Q: What surface of the target does this antibody Fv cover?

A: A mostly helical face of caspase-1-A-like from Acipenseroidei, the sturgeons and paddlefishes, including the chain's C-terminal tail. Every structure and outcome here is computed, with predicted interfaces compared and nothing measured.

Q: The target sequence is: MYLFSHAVFFSVCRSSQPPVQRLMAMRKDFIEGVNVSVIGSLLDDLLQIRVLNDSEVEAVKQGETCTSAKARNLIDMVRKKGSEASKALLSKLEKRDPMFYKSLETV

The starting Fv is: VH: EVQLQESGPSLVKPSQTLSLTCSVTGVSVTIYGWNWIRKFPGNKFEYMGYIGFSGSTFYNPSLKSRISFTRDTSKNQFYLKLNSVTTEDTATYYCAILRKGIWGAGTTVTVSS VL: DVVMTQSPVSLPVSLGDQASISCRSSQSLLFSNGKNSLHWFLQKPGQSPKLLIYKASNRHSGVPDRFSGSGSGTDFTFKISRVEAEDLGVYFCFQTLSNPITFGGGTKLEIK

Predicted complex (target, then binder):
């Protein structure tokens, strides 16, 4: 395997982080469509597996007043934590609201 | 910017398999779910199904298992195969990300002897 | 399958008129999050479909505010406040709540 171009090779390597890119691709639809009970369940799940700490969970729960602001804070916080955190959010969202998750995947 | 382009034969004979390609630029094919839709003469659209970003598929039951979708991440393409075509499969075929309002230009396929 | 019924089939207008298109579904399109999974697009001859309205009432990016959508459940309306020449074509509703996704029969907006 010859490294024909650093730019080309690095582009292929960056594409190995699909979970972050998938959260970015669905960001608007997640913010607009997720309901508050699912946000609460996701926070509990992500706290349990240590993707989020208590301070971060409280920032979403108590620091934001409306559902869309909570959703924005949650998805942006998780996405910025990287690929494993983003993969966890996707997995937990699929479990907690499978119909909504499917709508994000297909439409 | 994400762009989609369909390609494949413009003429297929009855009983043959129609194979179409959707070429994707601007994003990895693994990031979005991808839809196939066709438009029959007379402005009638039919949803054919999807291949999701996880690789999961849905096929419209109206196509009676004649259809399959695949993708090739190295070529950044996804594909439609439709077996045993008849003249009723004559349509313009589109690939799309429906949620984002992004459609290919469409490719017209005529099924005729 | 969810049946989508559009009316009218053809809508002749003069430039500057208001246009109104109806779409009815055979079952409710209201999702559990309070959003309706009903969308509108325009197709002009020789062009690909262009999304105009998503989730019943939201304008897609770049769509002028003369376009609007309303309704909930099974009854939806699409409106153009002042028709311009570039608005001519065939308008479709479609639903994404239930697979398979289904489309209305279309409404041709044309100059009378």
């Amino acid at each position: 395997m010859y490294l024909f171009s650093h730019a080309v090779f690095f582009s292929v390597c960056r594409s190995s982080q699909p979970p972050v890119q998938r959260l970015m691709a669905m960001r608007k639809d997640f913010i607009e469509g997720v309901n508050v009970s699912v946000i609460g369940s996701l926070l509990d799940d992500l706290l349990q597996i240590r993707v989020l700490n208590d301070s971060e969970v409280e920032a979403v729960k108590q620091g934001e007043t409306c559902t869309s602001a909570k959703a924005r804070n949650l998805i942006d916080m998780v996405r910025k934590k990287g690929s494993e955190a983003s993969k966890a959010l996707l997995s937990k969202l699929e479990k907690r609201d499978p119909m909504f998750y499917k709508s994000l995947e297909t439409v | 910017e994400v762009q989609l382009q369909e390609s494949g034969p413009s003429l297929v004979k009855p009983s043959q398999t129609l194979s179409l390609t959707c070429s994707v630029t601007g994003v990895s094919v693994t990031i979005y779910g991808w839809n196939w839709i066709r438009k029959f003469p007379g402005n009638k659209f039919e949803y054919m199904g999807y291949i999701g970003f996880s690789g999961s598929t849905f096929y419209n039951p109206s196509l009676k298992s004649r259809i399959s979708f695949t993708r090739d991440t190295s070529k950044n393409q996804f594909y439609l195969k439709l077996n045993s075509v008849t003249t009723e499969d004559t349509a313009t075929y589109y690939c799309a990300i429906l949620r984002k309002g992004i459609w290919g230009a469409g490719t017209t396929v005529t099924v005729s002897s | 399958d969810v049946v989508m019924t559009q009316s009218p089939v053809s809508l002749p207008v003069s430039l500057g008129d208001q246009a109104s298109i109806s779409c009815r579904s055979s079952q409710s399109l209201l999702f559990s999050n309070g959003k309706n999974s009903l969308h509108w697009f325009l197709q002009k001859p020789g062009q690909s479909p262009k999304l105009l309205i998503y989730k019943a009432s939201n304008r897609h990016s770049g769509v002028p505010d003369r376009f609007s959508g309303s309704g909930s459940g099974t009854d939806f309306t699409f409106k153009i406040s002042r028709v311009e020449a570039e608005d001519l074509g065939v308008y479709f509703c479609f639903q994404t709540l239930s697979n398979p996704i289904t489309f209305g029969g279309g409404t041709k907006l044309e100059i009378k």

How are residues named?

A: Numbering is sequential along each chain, not by an antibody scheme. Binder residues carry VH or VL, and unlabelled residues are the target's. Each variant is built on and compared with the baseline, the best design so far.

Q: Take VH Phe53→Tyr, VH Ser54→Ala and VL Phe31→Met together. What do the original residues touch?

A: VH Phe53 lies against Arg22, Met26, Tyr101 and Glu105, VH Ser54 hydrogen-bonds to Glu105, and VL Phe31 meets Met99 and Phe100. The variant comes out far behind in the prediction, with no reliable pose. Losing the serine hydroxyl may matter, but the swaps cannot be separated.

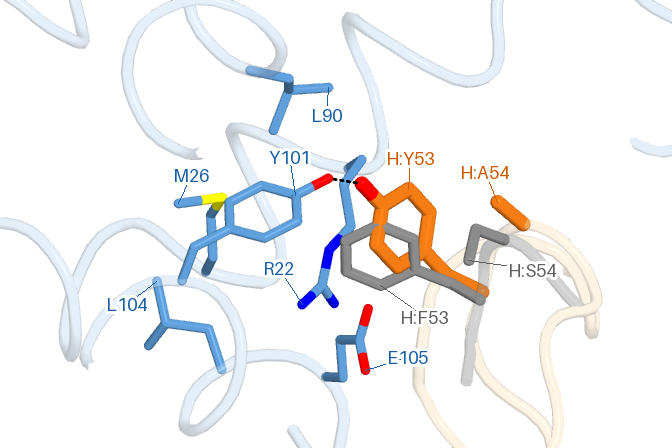
VH Phe53→Tyr and VH Ser54→Ala near Arg22, Met26 and Glu105, with old side chains gray, new ones orange and target residues blue. Here and below, any dashes link polar atoms that lie close in one sampled model; the text counts only contacts that most of the models share.

Q: What about VH Tyr50→Thr, VL Ser32→Gln and VL His60→Ala?

A: Only VH Tyr50 has a steady contact, against Thr106. This set comes out ahead and becomes the baseline. VH Thr50 adds a hydrogen bond to the Thr106 backbone, VL Gln32 brushes Gly33, Asn35 and Asp97, and VL Ala60 makes no lasting contact. VH Phe58 settles onto Lys102, Glu105 and Thr106, though VH Gly33 and VH Ser56 lose bonds to Glu105. The smaller threonine may let the tail reseat, but no swap is tested alone.

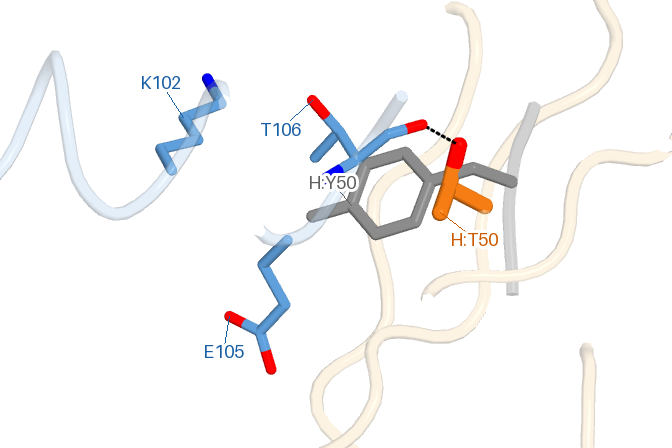
VH Tyr50→Thr beside Lys102, Glu105 and Thr106.

Q: And VH Gly26→Ile?

A: This CDR-H1 glycine has no stable target contact. The prediction comes out level, so the baseline stays. Isoleucine finds no partner either, presumably lying outside the interface.

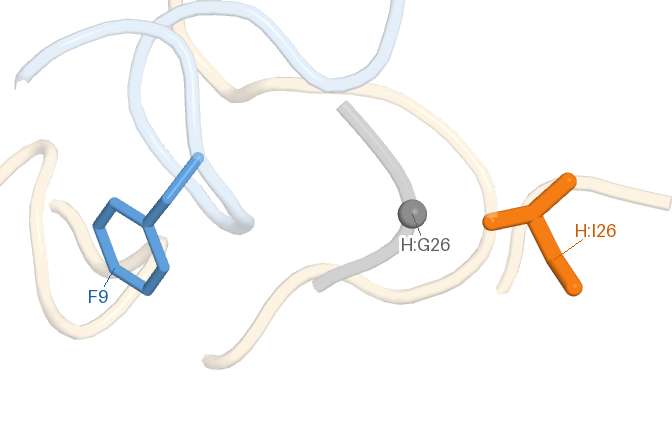
VH Gly26→Ile, with Phe9 of the target.

Q: How do VH Tyr32→Phe, VL Phe31→Val and VL Tyr54→Thr fare?

A: VH Tyr32 rests on Ala25, VL Phe31 grazes Gly33 and Phe100, and the framework's VL Tyr54 hydrogen-bonds to Lys28. The variant finishes about even and is not kept. VH Phe32 still covers Ala25, while both new VL residues lose contact and VL Ile101 slips off Val107. Those lost contacts seem to contribute little.

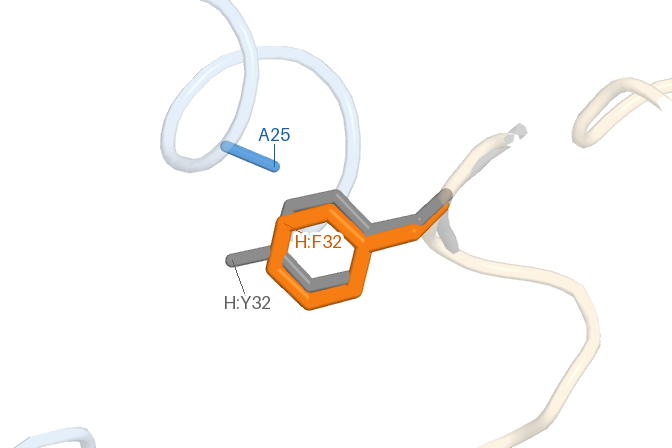
VH Tyr32→Phe next to Ala25.

Q: Suppose VH Gly52→Tyr, VH Gly55→Ala and VH Arg99→His go in.

A: Both glycines skim Glu105. VH Arg99, in CDR-H3, forms a salt bridge with Asp29 and hydrogen-bonds to the backbone of Leu104 and Val107. The prediction puts this far behind, without a dependable pose. Histidine is shorter and mostly neutral, so it probably cannot replace that bridge, and the added bulk may crowd CDR-H2.

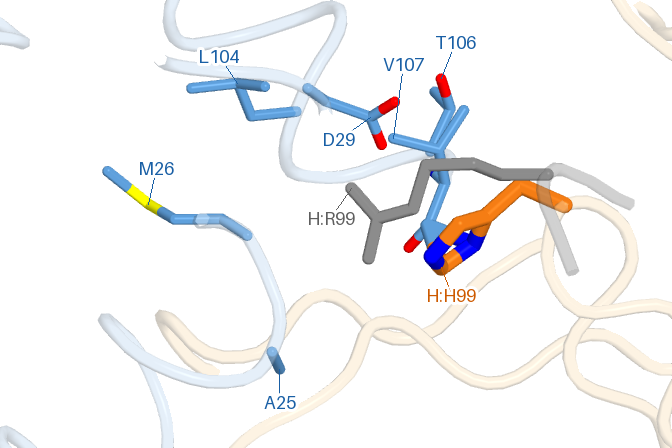
VH Arg99→His near Asp29, Leu104 and Val107.

Q: What happens with VH Thr30→Glu, VH Phe53→Arg and VH Phe58→Arg?

A: VH Thr30 makes a backbone hydrogen bond with Arg22, and the two rings together cover Arg22, Met26, Tyr101, Lys102, Glu105 and Thr106. The trio falls far behind, and its placement is uncertain. Trading rings for positive charges near Arg22 and Lys102 plausibly costs packing and adds repulsion.

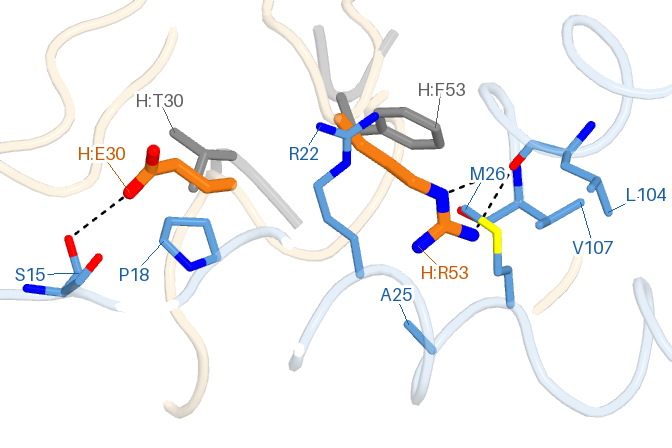
VH Phe53→Arg and VH Thr30→Glu near Pro18, Arg22 and Met26.

Q: What does VH Ile31→Leu do?

A: The isoleucine nestles against Pro18, Gln21 and Arg22 on one helix. Leucine comes out far behind in the prediction. It keeps only Gln21, and VH Arg99 loses its bonds to the Leu104 and Val107 backbone. The two residues are isomers, so the fit likely depends on shape, with isoleucine branching closer to the backbone.

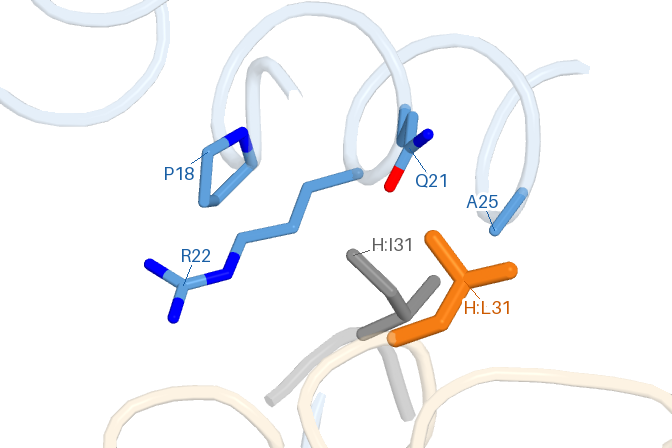
VH Ile31→Leu against Pro18, Gln21 and Arg22.

Q: And VH Phe58→Arg by itself?

A: The ring spans Lys102, Glu105 and Thr106. This variant lands behind the baseline. Arginine retains only Thr106, and although VH Ser56 regains its bond to Glu105, VH Arg99 loses one to Val107. A flat, uncharged ring probably suits this patch better than a flexible cation near Lys102.

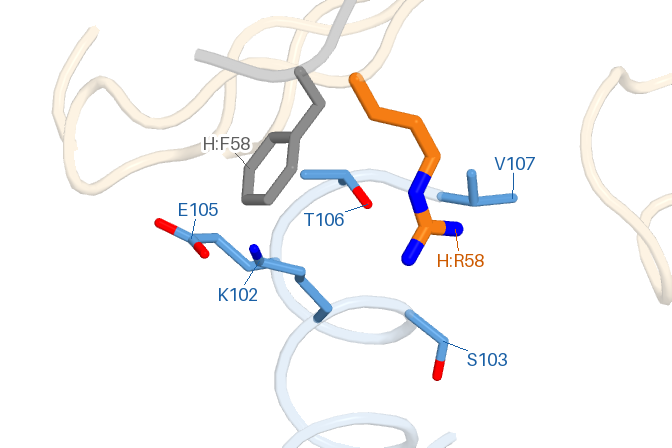
VH Phe58→Arg near Lys102, Glu105 and Thr106.

Q: What of VH Gly52→Gln, VH Ser54→Gln and VH Phe58→Leu?

A: All three CDR-H2 residues meet Glu105: the glycine lightly, the serine through hydrogen bonds, the ring by packing. The result is far behind, with no trustworthy pose. Two glutamines may be too long for a loop lying so close to the target.

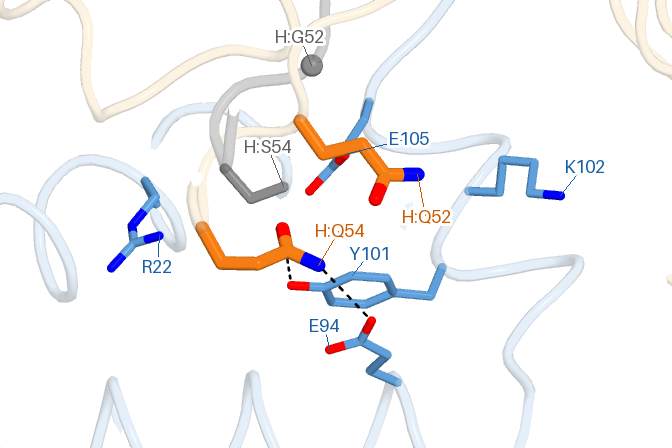
VH Ser54→Gln and VH Gly52→Gln near Tyr101, Lys102 and Glu105.

Q: How about VL Asn33→Arg?

A: This CDR-L1 asparagine touches Glu32 and Gly33 and hydrogen-bonds to the Glu32 backbone. Arginine comes out far ahead in the prediction and joins the baseline. It bonds to the backbone of Ile31, Glu32 and Val34, bonds to Ser68, and lies along Gly33 and Thr67. Neighbouring VL Gln32 gains a bond to the Gly33 backbone and packing with Asn35 and Phe100, though VL Ile101 leaves Val107. Arginine's reach and multiple donors likely suit the carbonyls exposed where a helix ends.

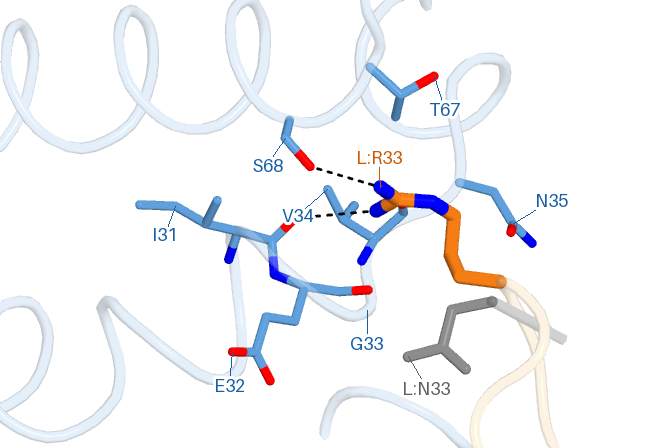
VL Asn33→Arg beside Ile31, Glu32, Val34 and Ser68.

Q: What if VH Thr50→Tyr, VL Gln32→Ser and VL Arg33→Asn restore the starting residues?

A: VH Thr50 holds Thr106, VL Gln32 bonds to Gly33 and Asp97, and VL Arg33 ties Ile31, Glu32 and Val34 to the binder. The reversal drops far behind and yields no convincing pose. That fits the arginine's importance, without revealing what the other two contribute.

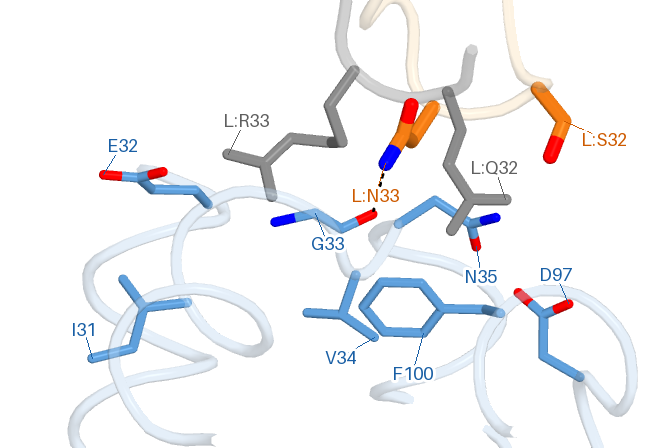
VL Arg33→Asn and VL Gln32→Ser near Glu32, Gly33 and Asp97.

Q: Consider VH Gly52→Glu, VH Ser54→Ile and VL Arg33→Ser.

A: The VH pair sits at Glu105, and the arginine reaches the Glu32 region and Ser68. The prediction leaves this variant far behind, its docking unresolved. Glutamate could repel Glu105, isoleucine has no hydroxyl, and serine is probably too short to stand in for arginine.

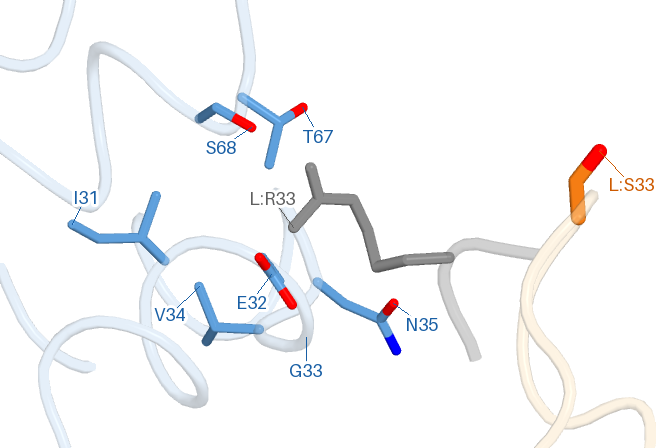
VL Arg33→Ser near Glu32, Val34 and Ser68, with the variant laid onto the baseline's pose.

Q: And VL Arg33→Ser with VH Ile31→Val and VH Tyr32→His?

A: Besides the arginine's network, these positions cover Pro18, Gln21, Arg22 and Ala25. The combination comes out far behind. VL Ser33 has no lasting contact, and VL Gln32 lets go of Asn35, Asp97 and Phe100. VH Val31 keeps only Gln21, while VH His32 hardly meets Ala25. Shorter side chains seem to loosen both patches.

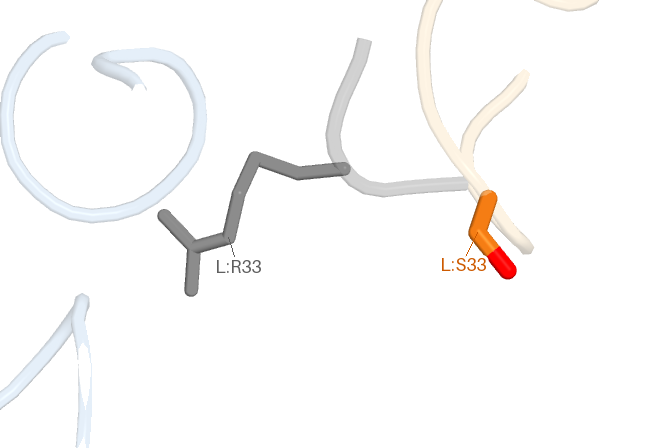
VL Arg33→Ser, with the old binder laid onto the new pose and no target residue close enough to draw.

Q: Where does VH Asn35→Trp land?

A: The asparagine hydrogen-bonds to the Thr106 backbone. Tryptophan ends up far behind in the prediction. It only grazes Thr106, the pose shifts, and VH Thr50 and VH Ser54 lose backbone hydrogen bonds with Thr106 and Glu105. The large ring probably displaces the tail.

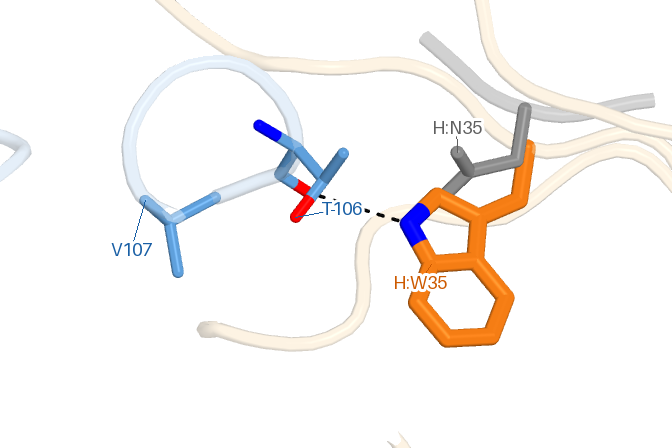
VH Asn35→Trp beside Thr106 and Val107.

Q: What about VH Gly26→Arg, VH Ser56→Lys and VL Tyr54→Leu?

A: VH Gly26 has no steady partner, VH Ser56 brushes Glu105, and VL Tyr54 bonds to Lys28. This variant comes out ahead, and all three swaps enter the baseline. VH Arg26 and VL Leu54 make no stable contact, VH Lys56 still only brushes Glu105, and VH Phe53 gains a backbone hydrogen bond with Glu105. The contacts do little to explain the gain.

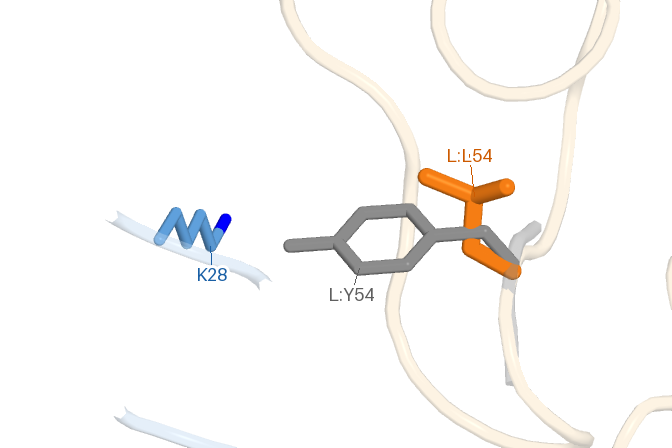
VL Tyr54→Leu near Lys28.

Q: How do VH Asn35→Glu, VH Ser54→Asn and VH Phe58→Ile compare?

A: The originals bond to Thr106, bond to Glu105, and cover Lys102, Glu105 and Thr106, respectively. The prediction places the set far behind. VH Glu35 scarcely reaches Thr106, VH Asn54 keeps a bond to Glu105 but loses the backbone one, and VH Ile58 touches only Lys102. VH Thr50 and VH Phe53 also lose hydrogen bonds, and VH Ile31 leaves Arg22. Glutamate lacks asparagine's side-chain donor, which may help unseat the tail.

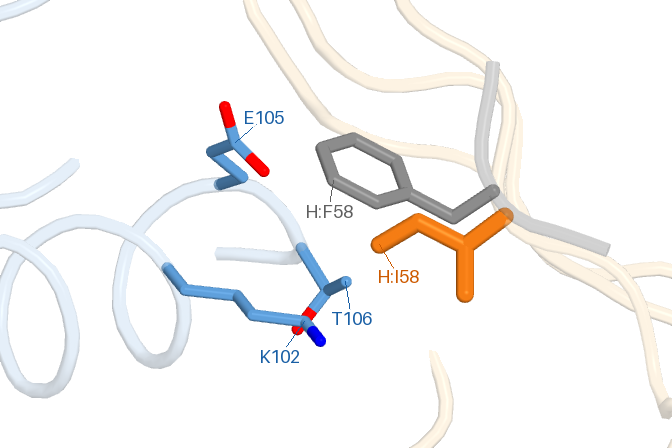
VH Phe58→Ile near Lys102, Glu105 and Thr106.

Q: And VH Ile31→Thr, VH Gly52→Asn and VL Ile101→Tyr?

A: VH Ile31 lies on Pro18, Gln21 and Arg22, while the other two lightly touch Glu105 and Val107. These come out far behind. Each new residue makes a hydrogen bond, to Arg22, Glu105 and Thr106 respectively, and VL Phe31 gains Ser103. Yet the isoleucine's packing disappears, as do the bonds from VH Thr30 to Arg22 and from VH Asn35 and VH Thr50 to Thr106. The new bonds apparently do not make up for those losses.

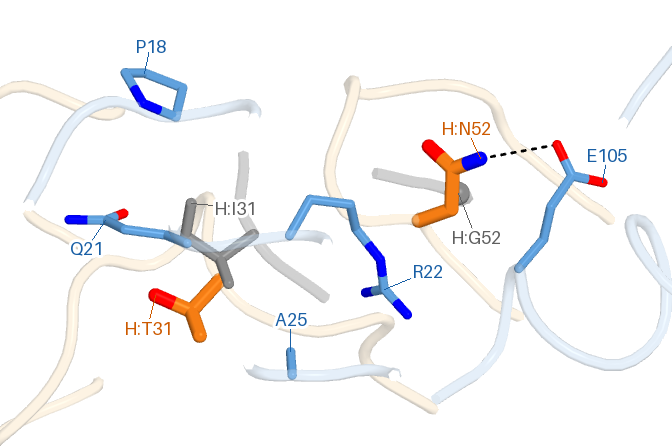
VH Ile31→Thr and VH Gly52→Asn near Pro18, Arg22 and Glu105.

Q: What about VH Ile31→Ser, VH Gly52→Asn and VL Arg33→Asp?

A: The old residues meet the Pro18 helix, Glu105 and the Glu32 region, in that order. This variant trails far behind in the prediction, with no settled pose. Serine offers little hydrophobic surface, and aspartate would likely be repelled by Glu32 and the nearby carbonyls.

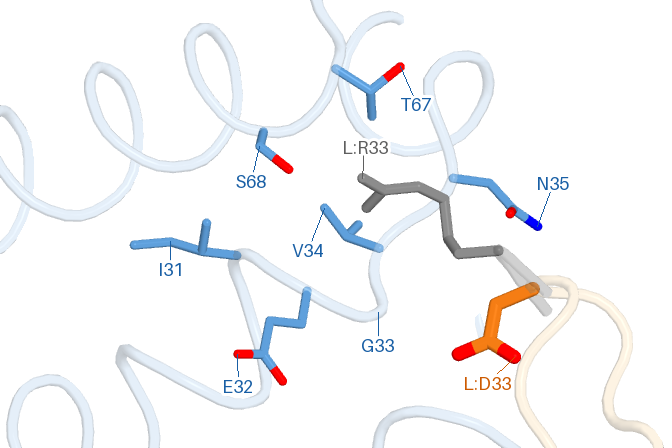
VL Arg33→Asp near Ile31, Glu32 and Val34, with the variant laid onto the baseline's pose.

Q: Which design is best overall?

A: The one carrying VH Arg26, VH Thr50, VH Lys56, VL Gln32, VL Arg33, VL Leu54 and VL Ala60. It comes out far ahead of the start, with a confidently predicted interface, though real binding is unknown.

Its sequence is: VH: EVQLQESGPSLVKPSQTLSLTCSVTRVSVTIYGWNWIRKFPGNKFEYMGTIGFSGKTFYNPSLKSRISFTRDTSKNQFYLKLNSVTTEDTATYYCAILRKGIWGAGTTVTVSS VL: DVVMTQSPVSLPVSLGDQASISCRSSQSLLFQRGKNSLHWFLQKPGQSPKLLILKASNRASGVPDRFSGSGSGTDFTFKISRVEAEDLGVYFCFQTLSNPITFGGGTKLEIK

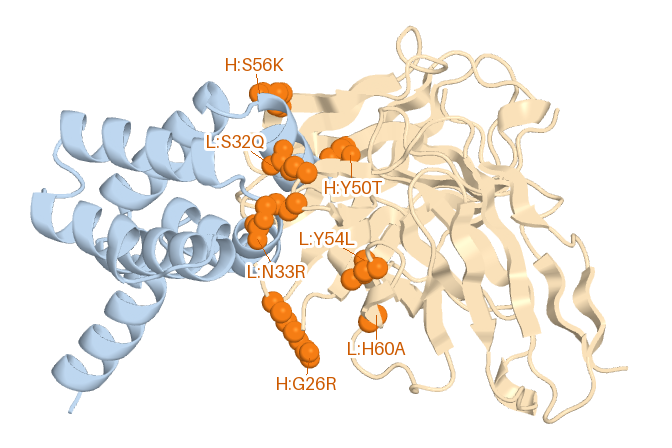
The final complex, with the target pale blue, the binder pale orange and side chains that differ from the start as orange spheres.

Q: So what does this target want from a binder?

A: The predictions favor a long, positive hydrogen-bond donor at VL Arg33, facing the backbone of Ile31, Glu32 and Val34. It is the only gain traced to a single swap. On the Pro18 helix they favor the particular hydrophobic shape of VH Ile31. Along the tail they favor compact polar residues, VH Asn35, VH Thr50 and VH Ser54, with an aromatic ring at VH Phe58, though the threonine and serine are never changed alone.

The best model also keeps the VH Phe53 ring against Met26 and Tyr101, and salt bridges from VH Arg99 to Asp29 and from VL Lys55 to Asp29 and Glu32. VH Arg26 and VL Leu54 occupy apparently tolerant positions.

The predictions argue against bulk in place of VH Asn35, a cation in place of VH Phe58, and shortening VL Arg33 or reshaping VH Ile31. Enlarging VH Gly52 also looks risky, although that evidence comes only from combined swaps.